# Side-chain edits to a helical minibinder against a plant peptidylprolyl isomerase

The surface covered by this binder is a hollow lined with aromatic and aliphatic side chains, bordered by a strand and by loops rich in glycine. It belongs to a peptidylprolyl isomerase from a flowering plant (Mesangiospermae).

Target sequence: MGFEKEVLRNGNGPKPSAGQKVTVHCTGFGKNGDLNLKFWSTKDPGQQPFSFEIGKGKVIKGWDEGVLGMQLGEVAKLRCTPDYAYGAGGFPAWGIQPNSVLVFEIEVLSIE

Starting binder, 72 residues: SWVEIGMRLQEMAESGKYDLYDVLEMSEDFLEEVENELDNWDGGDEEERAMYAGFRMYMNMVIDMTRKKIAQ

Predicted starting complex, target first:
């Protein structure tokens, strides 16, 4: 239960506090139960960085808890268990099956 | 279904054929419905709650995209 974090590139700034607006790049993996298959990325053509209020339940639990531990400029992979991601329902539109483990590669671009 | 409504709202925002302020209002209203379900959660299956929370994230992403398009 929960998430595991692997730092790919260290940050050099502060970590966000709950309630701050965090902007990230993200690539999500775990399509059709395959952790090598991408289901979504803010880096795809026509996409853009995603901004959200951290620690307020605006995103899945793995992000709220995982990104709170990330510094400005950090790149990390968050491996989220289903209860920290999309749970028993999945998200069929993205090919996320019920009870999927997901991996998110996240880069913290700004904290406001 | 919620997924179908959310996907339609995303399509509308991406198409460039709709008033983005209308799309934003519809998306925010729909997110409020999702938030109400989570606020009234009666202690059922935690995996089912995670599904609703995941859909909350999806709608926040659609809203963020729409707001950024309005600002362009």
């Amino acid at each position: 239960m929960g998430f595991e974090k692997e730092v790919l590139r260290n940050g050099n700034g502060p970590k966000p506090s709950a309630g701050q607006k965090v902007t990230v790049h993200c690539t999500g993996f775990g399509k059709n139960g395959d952790l090598n298959l991408k289901f979504w990325s803010t880096k795809d053509p026509g996409q853009q960085p995603f901004s959200f209020e951290i620690g307020k339940g605006k995103v899945i639990k793995g992000w709220d808890e995982g990104v709170l531990g990330m510094q400005l400029g950090e790149v990390a992979k968050l491996r989220c268990t289903p209860d920290y991601a999309y749970g028993a329902g999945g998200f069929p539109a993205w090919g996320i099956q019920p009870n999927s483990v997901l991996v998110f590669e996240i880069e913290v671009l700004s904290i406001e | 279904s919620w997924v179908e409504i959310g996907m339609r709202l995303q399509e509308m925002a991406e198409s460039g054929k709709y008033d983005l302020y209308d799309v934003l209002e519809m998306s925010e209203d729909f997110l409020e419905e999702v938030e109400n379900e989570l606020d009234n959660w009666d202690g059922g299956d935690e995996e089912e709650r995670a599904m609703y929370a995941g859909f909350r994230m999806y709608m926040n992403m659609v809203i963020d995209m729409t707001r950024k398009k309005i600002a362009q």

All structures and effects on binding described here were computed, and none was measured.

At the start, the binder's third helix made most of the contacts. Its Met57 lay against target Val59, Ile60 and Trp63, and its Met61 against target Trp40, Phe50 and Trp94, while the first helix touched target Phe91 and Ala93. Each mutant was made from the current lead, the best design up to that point, and compared with it.

## 1. E47V

With E47V, predicted binding was unchanged. Binder Glu47, early in the third helix, had rested on target Ala88 and shared a backbone hydrogen bond with it. Valine lost that bond but lay against both Gly87 and Ala88 of the target, apparently an even exchange. The starting design remained the current lead.

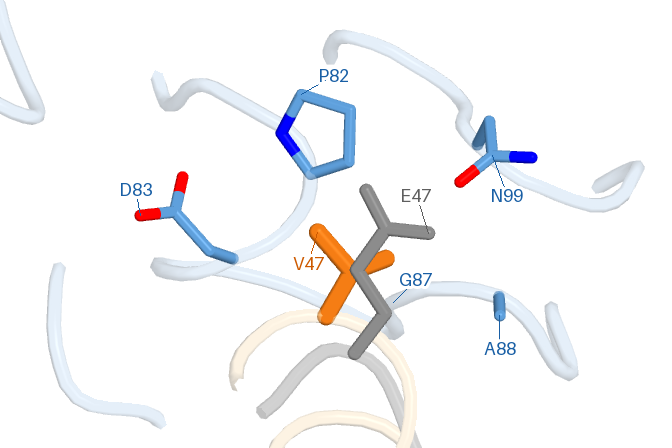
E47V near target Asp83, Gly87 and Ala88, with the old side chain in gray, the new one in orange and target residues in blue. Throughout, dashed lines are the polar contacts of just the one model drawn; some don't hold up in repeat predictions, and the text doesn't count them.

## 2. Y58K

Y58K left predicted binding about where it was and was not kept. Binder Tyr58 had leaned on target Phe91 and Trp94. Lysine reached both and added target Tyr86, although binder Met61 lost touch with Trp94. Lysine's long run of methylenes can lie along aromatic rings, which may explain how it stood in for tyrosine.

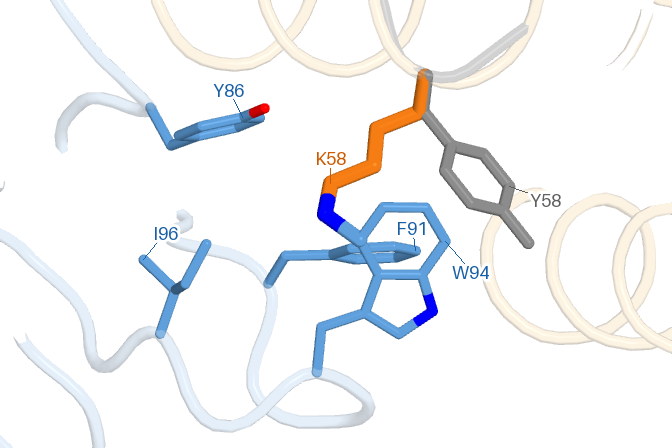
Y58K with target Tyr86, Phe91, Trp94 and Ile96.

## 3. E47Q

The edit E47Q improved the modelled interface, and this mutant became the current lead. Glutamine preserved the backbone hydrogen bond and packing with target Ala88 and extended to target Asp83 and Gly87, while binder Phe55 eased away from target Phe91. Removing a negative charge near Asp83 probably helped. Valine had also removed it, to no benefit, so glutamine's length or polarity seems to have mattered too.

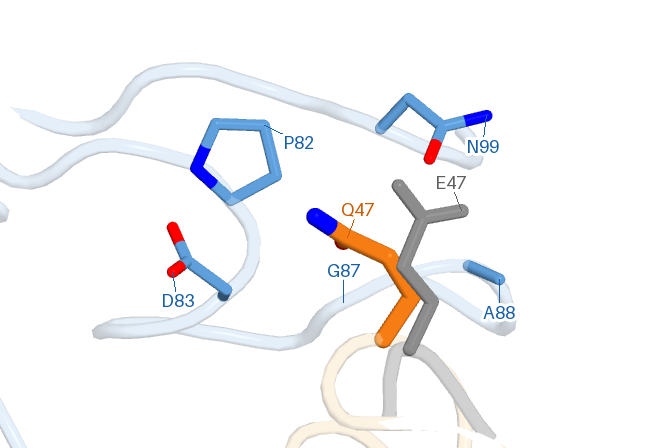
E47Q beside target Pro82, Asp83, Gly87 and Ala88.

## 4. F55L

Predicted binding was reduced by F55L, so phenylalanine stayed. Binder Phe55 had only grazed target Tyr86 and Phe91, and leucine grazed Phe91 alone. The clearer changes lay further along the helix: binder Gln47 and Ala50 both left target Asp83, and Gln47 lost its hydrogen bond to target Ala88 while gaining contact with Gly89. The cost may therefore have been indirect, arising from how the helix sat against that loop.

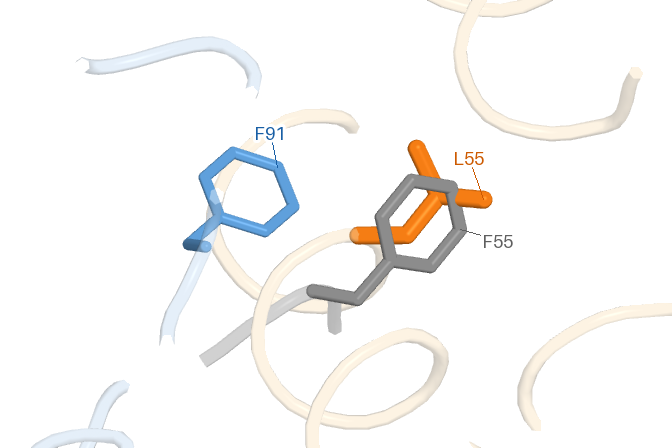
F55L next to target Phe91.

## 5. K69D

K69D made the modelled interface deteriorate sharply and was discarded. Binder Lys69, near the C-terminus, had only brushed target Gly46 and Gln48, and aspartate found no lasting partner. Binder Gln47 lost its hold on target Asp83 and Ala88, while binder Phe55 returned to target Phe91. These contacts hardly explain so large a drop. One possibility is that a negative charge sat badly at the helix's C-terminal end, where it opposes the helix dipole.

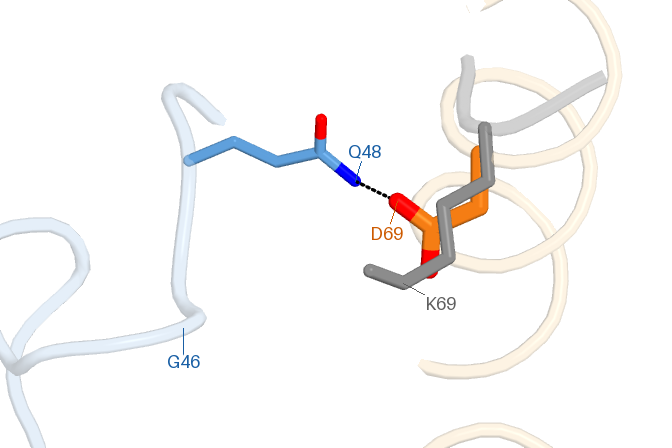
K69D with target Gly46 and Gln48.

## 6. N60D

After N60D, predicted binding was essentially the same, and the current lead stood. Binder Asn60 had hydrogen-bonded to the backbone of target Lys58, whereas aspartate lay against target Phe50 in a shifted pose. On the second helix, binder Leu38 now touched target Lys58 and binder Asp39 formed a salt bridge with it. Binder Arg49 also bonded to the backbone of target Gly57. These gains seem to have been offset by losses, including binder Gln47's contacts with target Asp83 and Ala88.

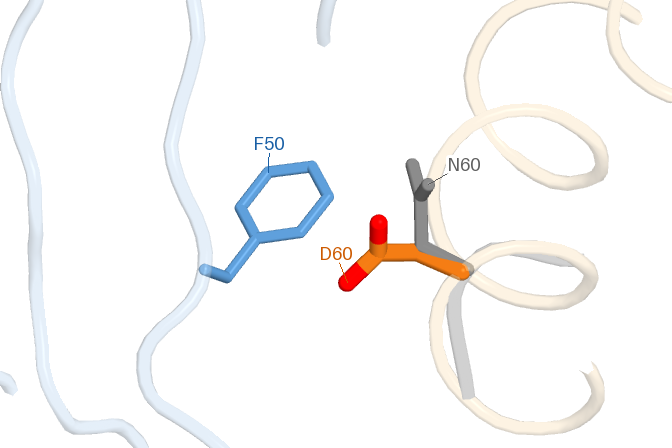
N60D beside target Phe50, with the old binder laid onto the new pose.

## 7. R56F

R56F improved predicted binding greatly and joined E47Q in the current lead. Just before the edit, binder Arg56 made only glancing contact with target Gly57 and Lys58. Phenylalanine settled against target Phe50, Phe52 and Val59, a hydrophobic patch well suited to an aromatic ring.

The pose shifted too, bringing binder Leu38 and Asp39 to target Lys58 and binder Val3 to target Pro92, at the expense of contacts with target Asp83 and the backbone bond to Ala88. N60D had produced the same Lys58 contacts with no net gain, so the packing of the new ring is the likelier source of the improvement.

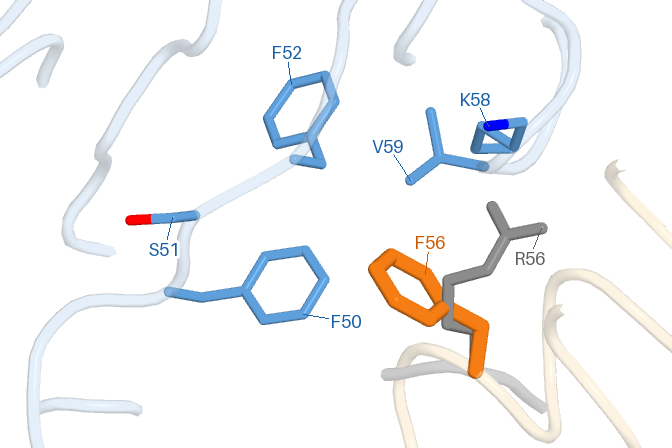
R56F among target Phe50, Phe52, Lys58 and Val59, with the old binder laid onto the new pose.

## 8. D64N

The modelled interface held steady with D64N, which was not carried forward. In the new pose, binder Asp64 lay against target Gln47 and Gln48 and hydrogen-bonded to the latter. Asparagine bonded to both, while binder Met57 lost contact with target Ile60. An extra hydrogen bond at a polar rim often buys little, since water competes for the same groups.

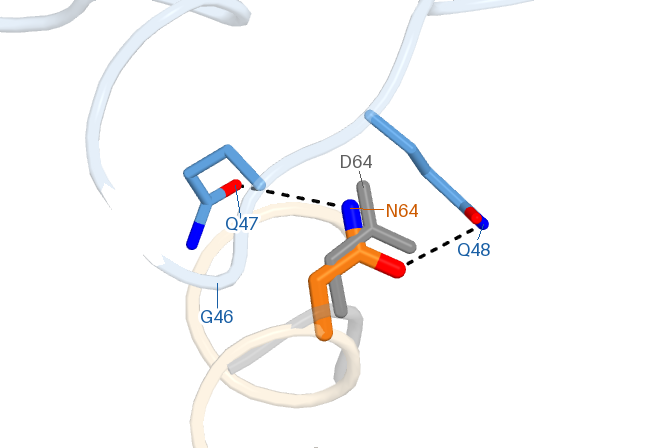
D64N with target Gly46, Gln47 and Gln48.

## 9. Y58F

Y58F made no appreciable difference to predicted binding, and tyrosine was retained. Either ring at binder position 58 lay against target Phe91, Ala93 and Trp94. The hydroxyl thus appeared dispensable, consistent with a position that contributes through nonpolar contact.

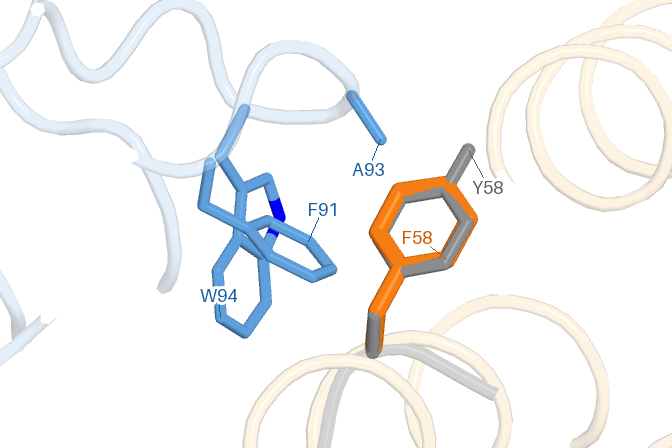
Y58F against target Phe91, Ala93 and Trp94.

## 10. D64L

The D64L mutant matched the current lead in predicted binding and did not replace it. Leucine gave up the hydrogen bond to target Gln48 but still touched both target glutamines. Binder Lys68 gained contact with target Pro45, and binder Met57 lost target Ile60. Neither the charge nor the hydrogen bond of Asp64 seemed essential.

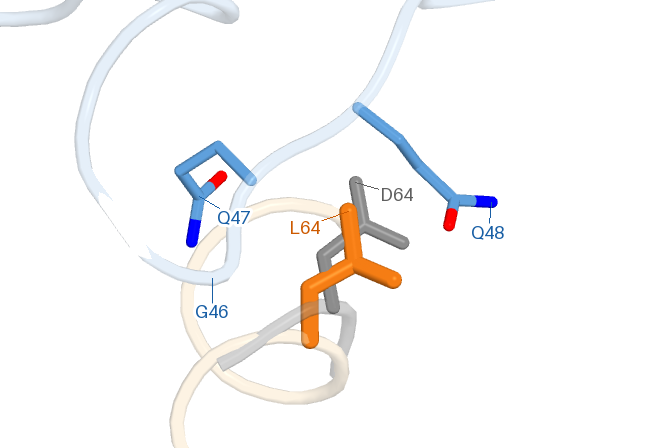
D64L alongside target Gly46, Gln47 and Gln48.

## 11. M57W

With M57W, predicted binding was greatly reduced, and methionine stayed. Binder Met57 reached into the hollow formed by target Trp40, Phe50, Val59, Ile60, Trp63 and Trp94. Tryptophan added target Cys26, Phe39 and Phe104 but lost Val59 and Ile60. An aromatic pocket might seem to invite an indole, yet the rigid ring probably fitted less comfortably than a flexible methionine that can follow the walls.

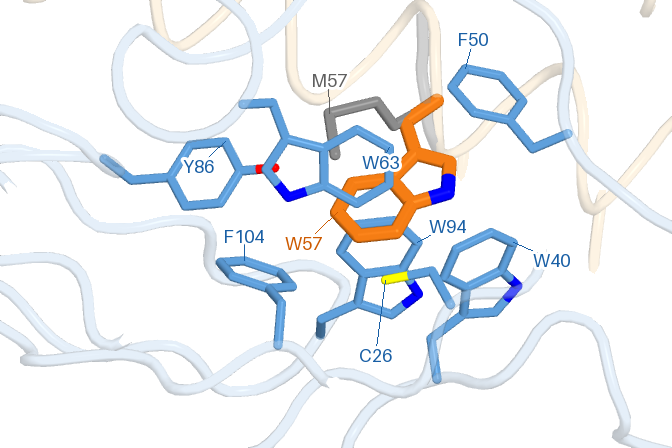
M57W amid target Cys26, Trp40, Phe50, Trp63, Trp94 and Phe104.

## 12. A50R

A50R left the modelled interface no better and no worse, and was set aside. Binder Ala50 had lightly touched target Ile60, Ala85 and Tyr86. Arginine formed a salt bridge with target Asp83, bonded to its backbone and lay along target Tyr86 and Gly87. The cost of ordering and desolvating a long charged side chain may have cancelled these gains.

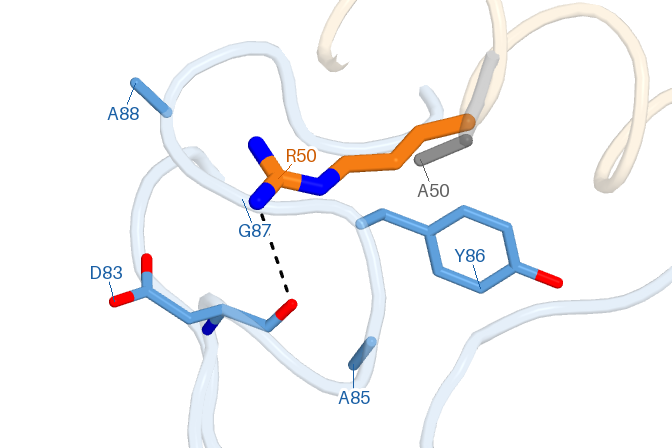
A50R near target Asp83, Tyr86 and Gly87.

## 13. D64H

Predicted binding was unchanged by D64H, so aspartate remained. Histidine kept the contacts with target Gln47 and Gln48 without the hydrogen bond, and binder Met57 again lost target Ile60. Acid, amide, aliphatic and imidazole side chains had all fared alike at binder position 64, suggesting a permissive site.

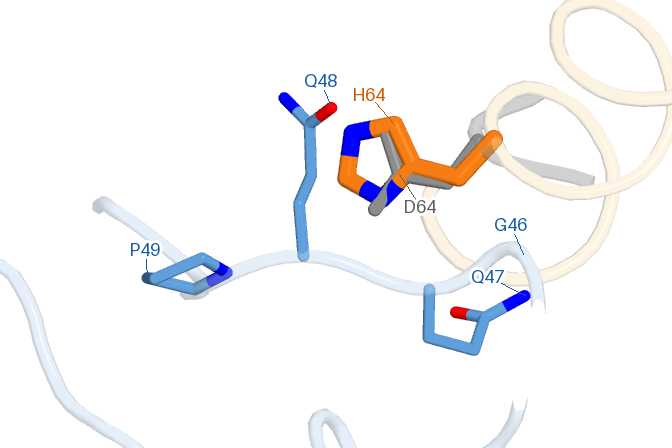
D64H beside target Gln47, Gln48 and Pro49.

## 14. F55L

F55L, now made in a binder carrying Phe56, improved predicted binding and entered the current lead. Binder Phe55 rested on target Phe91 in this pose, and leucine did the same, while binder Met57 lost target Ile60. The contacts do not explain the gain. The same edit had been unfavorable in mutant 4, where position 55 scarcely reached the target, so its value probably depended on the pose that came with R56F.

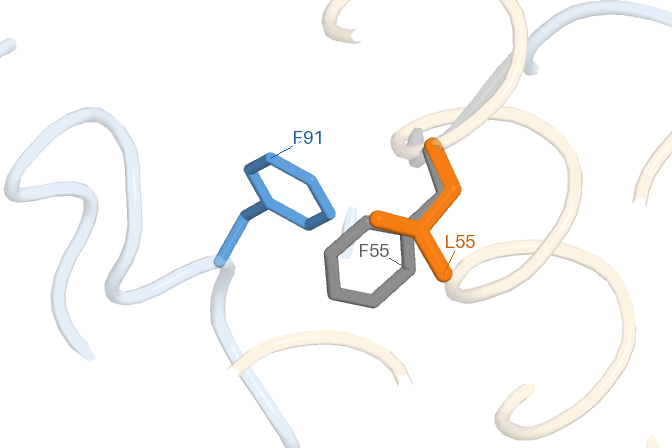
F55L shown with target Phe91.

## 15. L55I

L55I had no clear effect on predicted binding, and leucine was kept. Isoleucine at binder position 55 lay against target Phe91 just as leucine had. The two are equal in size and similarly hydrophobic, and the site seemed indifferent to where the chain branched.

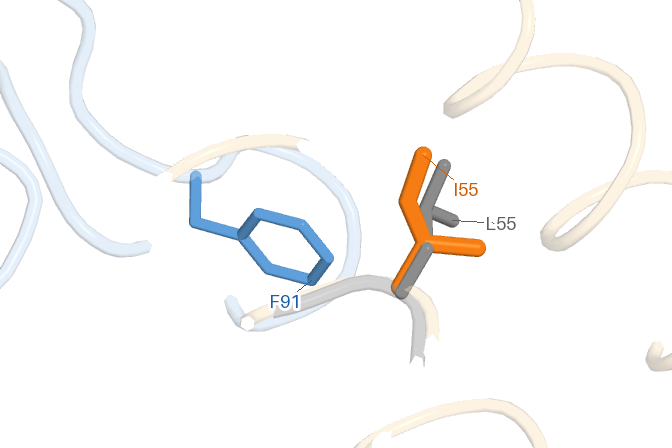
L55I next to target Phe91.

## 16. L55R

The modelled interface deteriorated with L55R, which was dropped. Where binder Leu55 had made steady contact with target Phe91, arginine only skimmed the ring. Its charged end likely preferred solvent, drawing the side chain away from a useful hydrophobic contact.

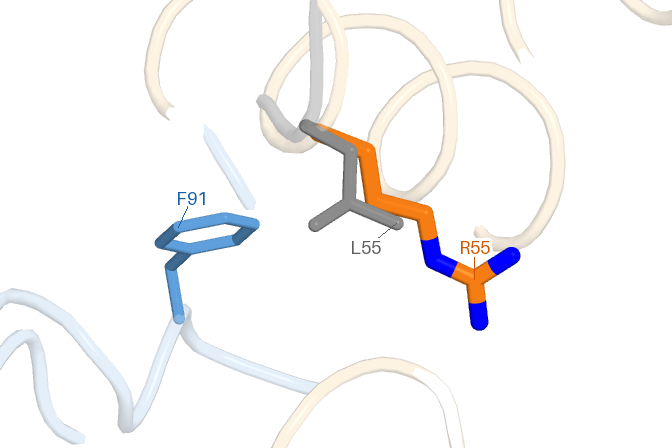
L55R beside target Phe91.

## 17. G54L

G54L caused a large reduction in predicted binding, and glycine was retained. Binder Gly54 faced target Tyr86, Phe91 and Trp94 with little direct contact. Leucine pressed against all three and target Ile60, but binder Phe56 came away from target Phe52. The added bulk probably propped the helix off a surface that glycine allowed it to approach closely.

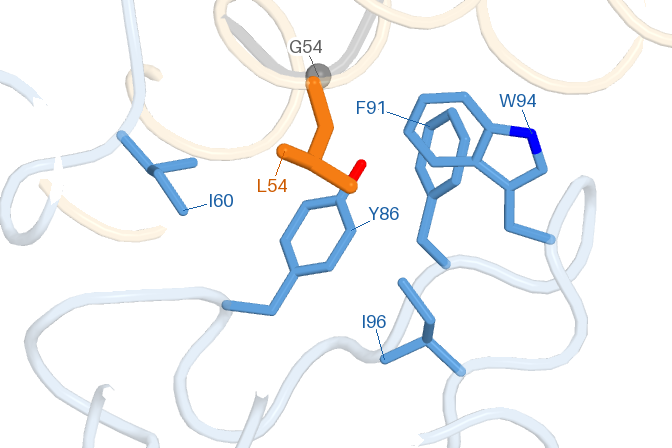
G54L among target Ile60, Tyr86, Phe91 and Trp94.

## What the target wants from a binder

The best design was mutant 14, carrying E47Q, F55L and R56F. Its predicted binding was much improved over the start, and its interface was modelled with confidence.

Final binder: SWVEIGMRLQEMAESGKYDLYDVLEMSEDFLEEVENELDNWDGGDEQERAMYAGLFMYMNMVIDMTRKKIAQ

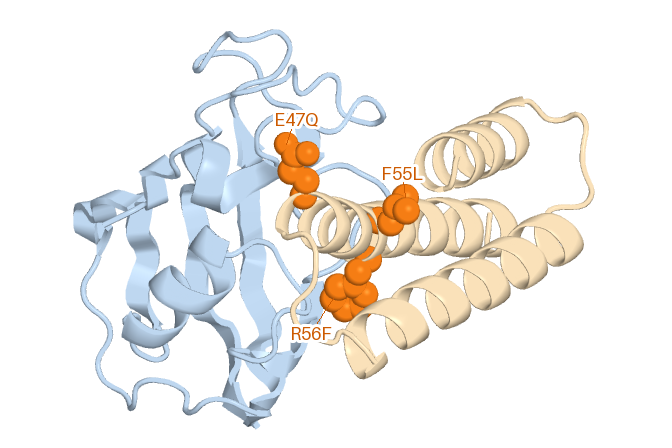
The whole final complex, with the target in pale blue, the binder in pale orange and the side chains changed by E47Q, F55L and R56F as orange spheres.

The predictions favor a helix that lays a closely fitted hydrophobic face across the hollow. At its center are an aromatic ring at binder position 56, against target Phe50, Phe52 and Val59, and a flexible methionine at 57 in the pocket, with glycine at 54 leaving room. Binder Met61 covers target Trp40 and Trp94, though it was never varied. With Phe56 present, position 55 favors leucine or isoleucine against target Phe91, and position 58 accepts tyrosine or phenylalanine.

At the rim, the models preferred glutamine to glutamate at binder position 47, beside target Ala88. Binder Asp39 pairs with target Lys58 and binder Arg49 bonds to the neighboring target backbone, though neither was tested by an edit. Positions 50 and 64 tolerated the substitutions tried, and extra polar bonds there brought no predicted gain.

The predictions argue most strongly against bulk at binder position 54, tryptophan at 57 and aspartate in place of Lys69, and also against arginine at 55. On this surface they favor side chains that fit the available space over those that merely touch more of the target.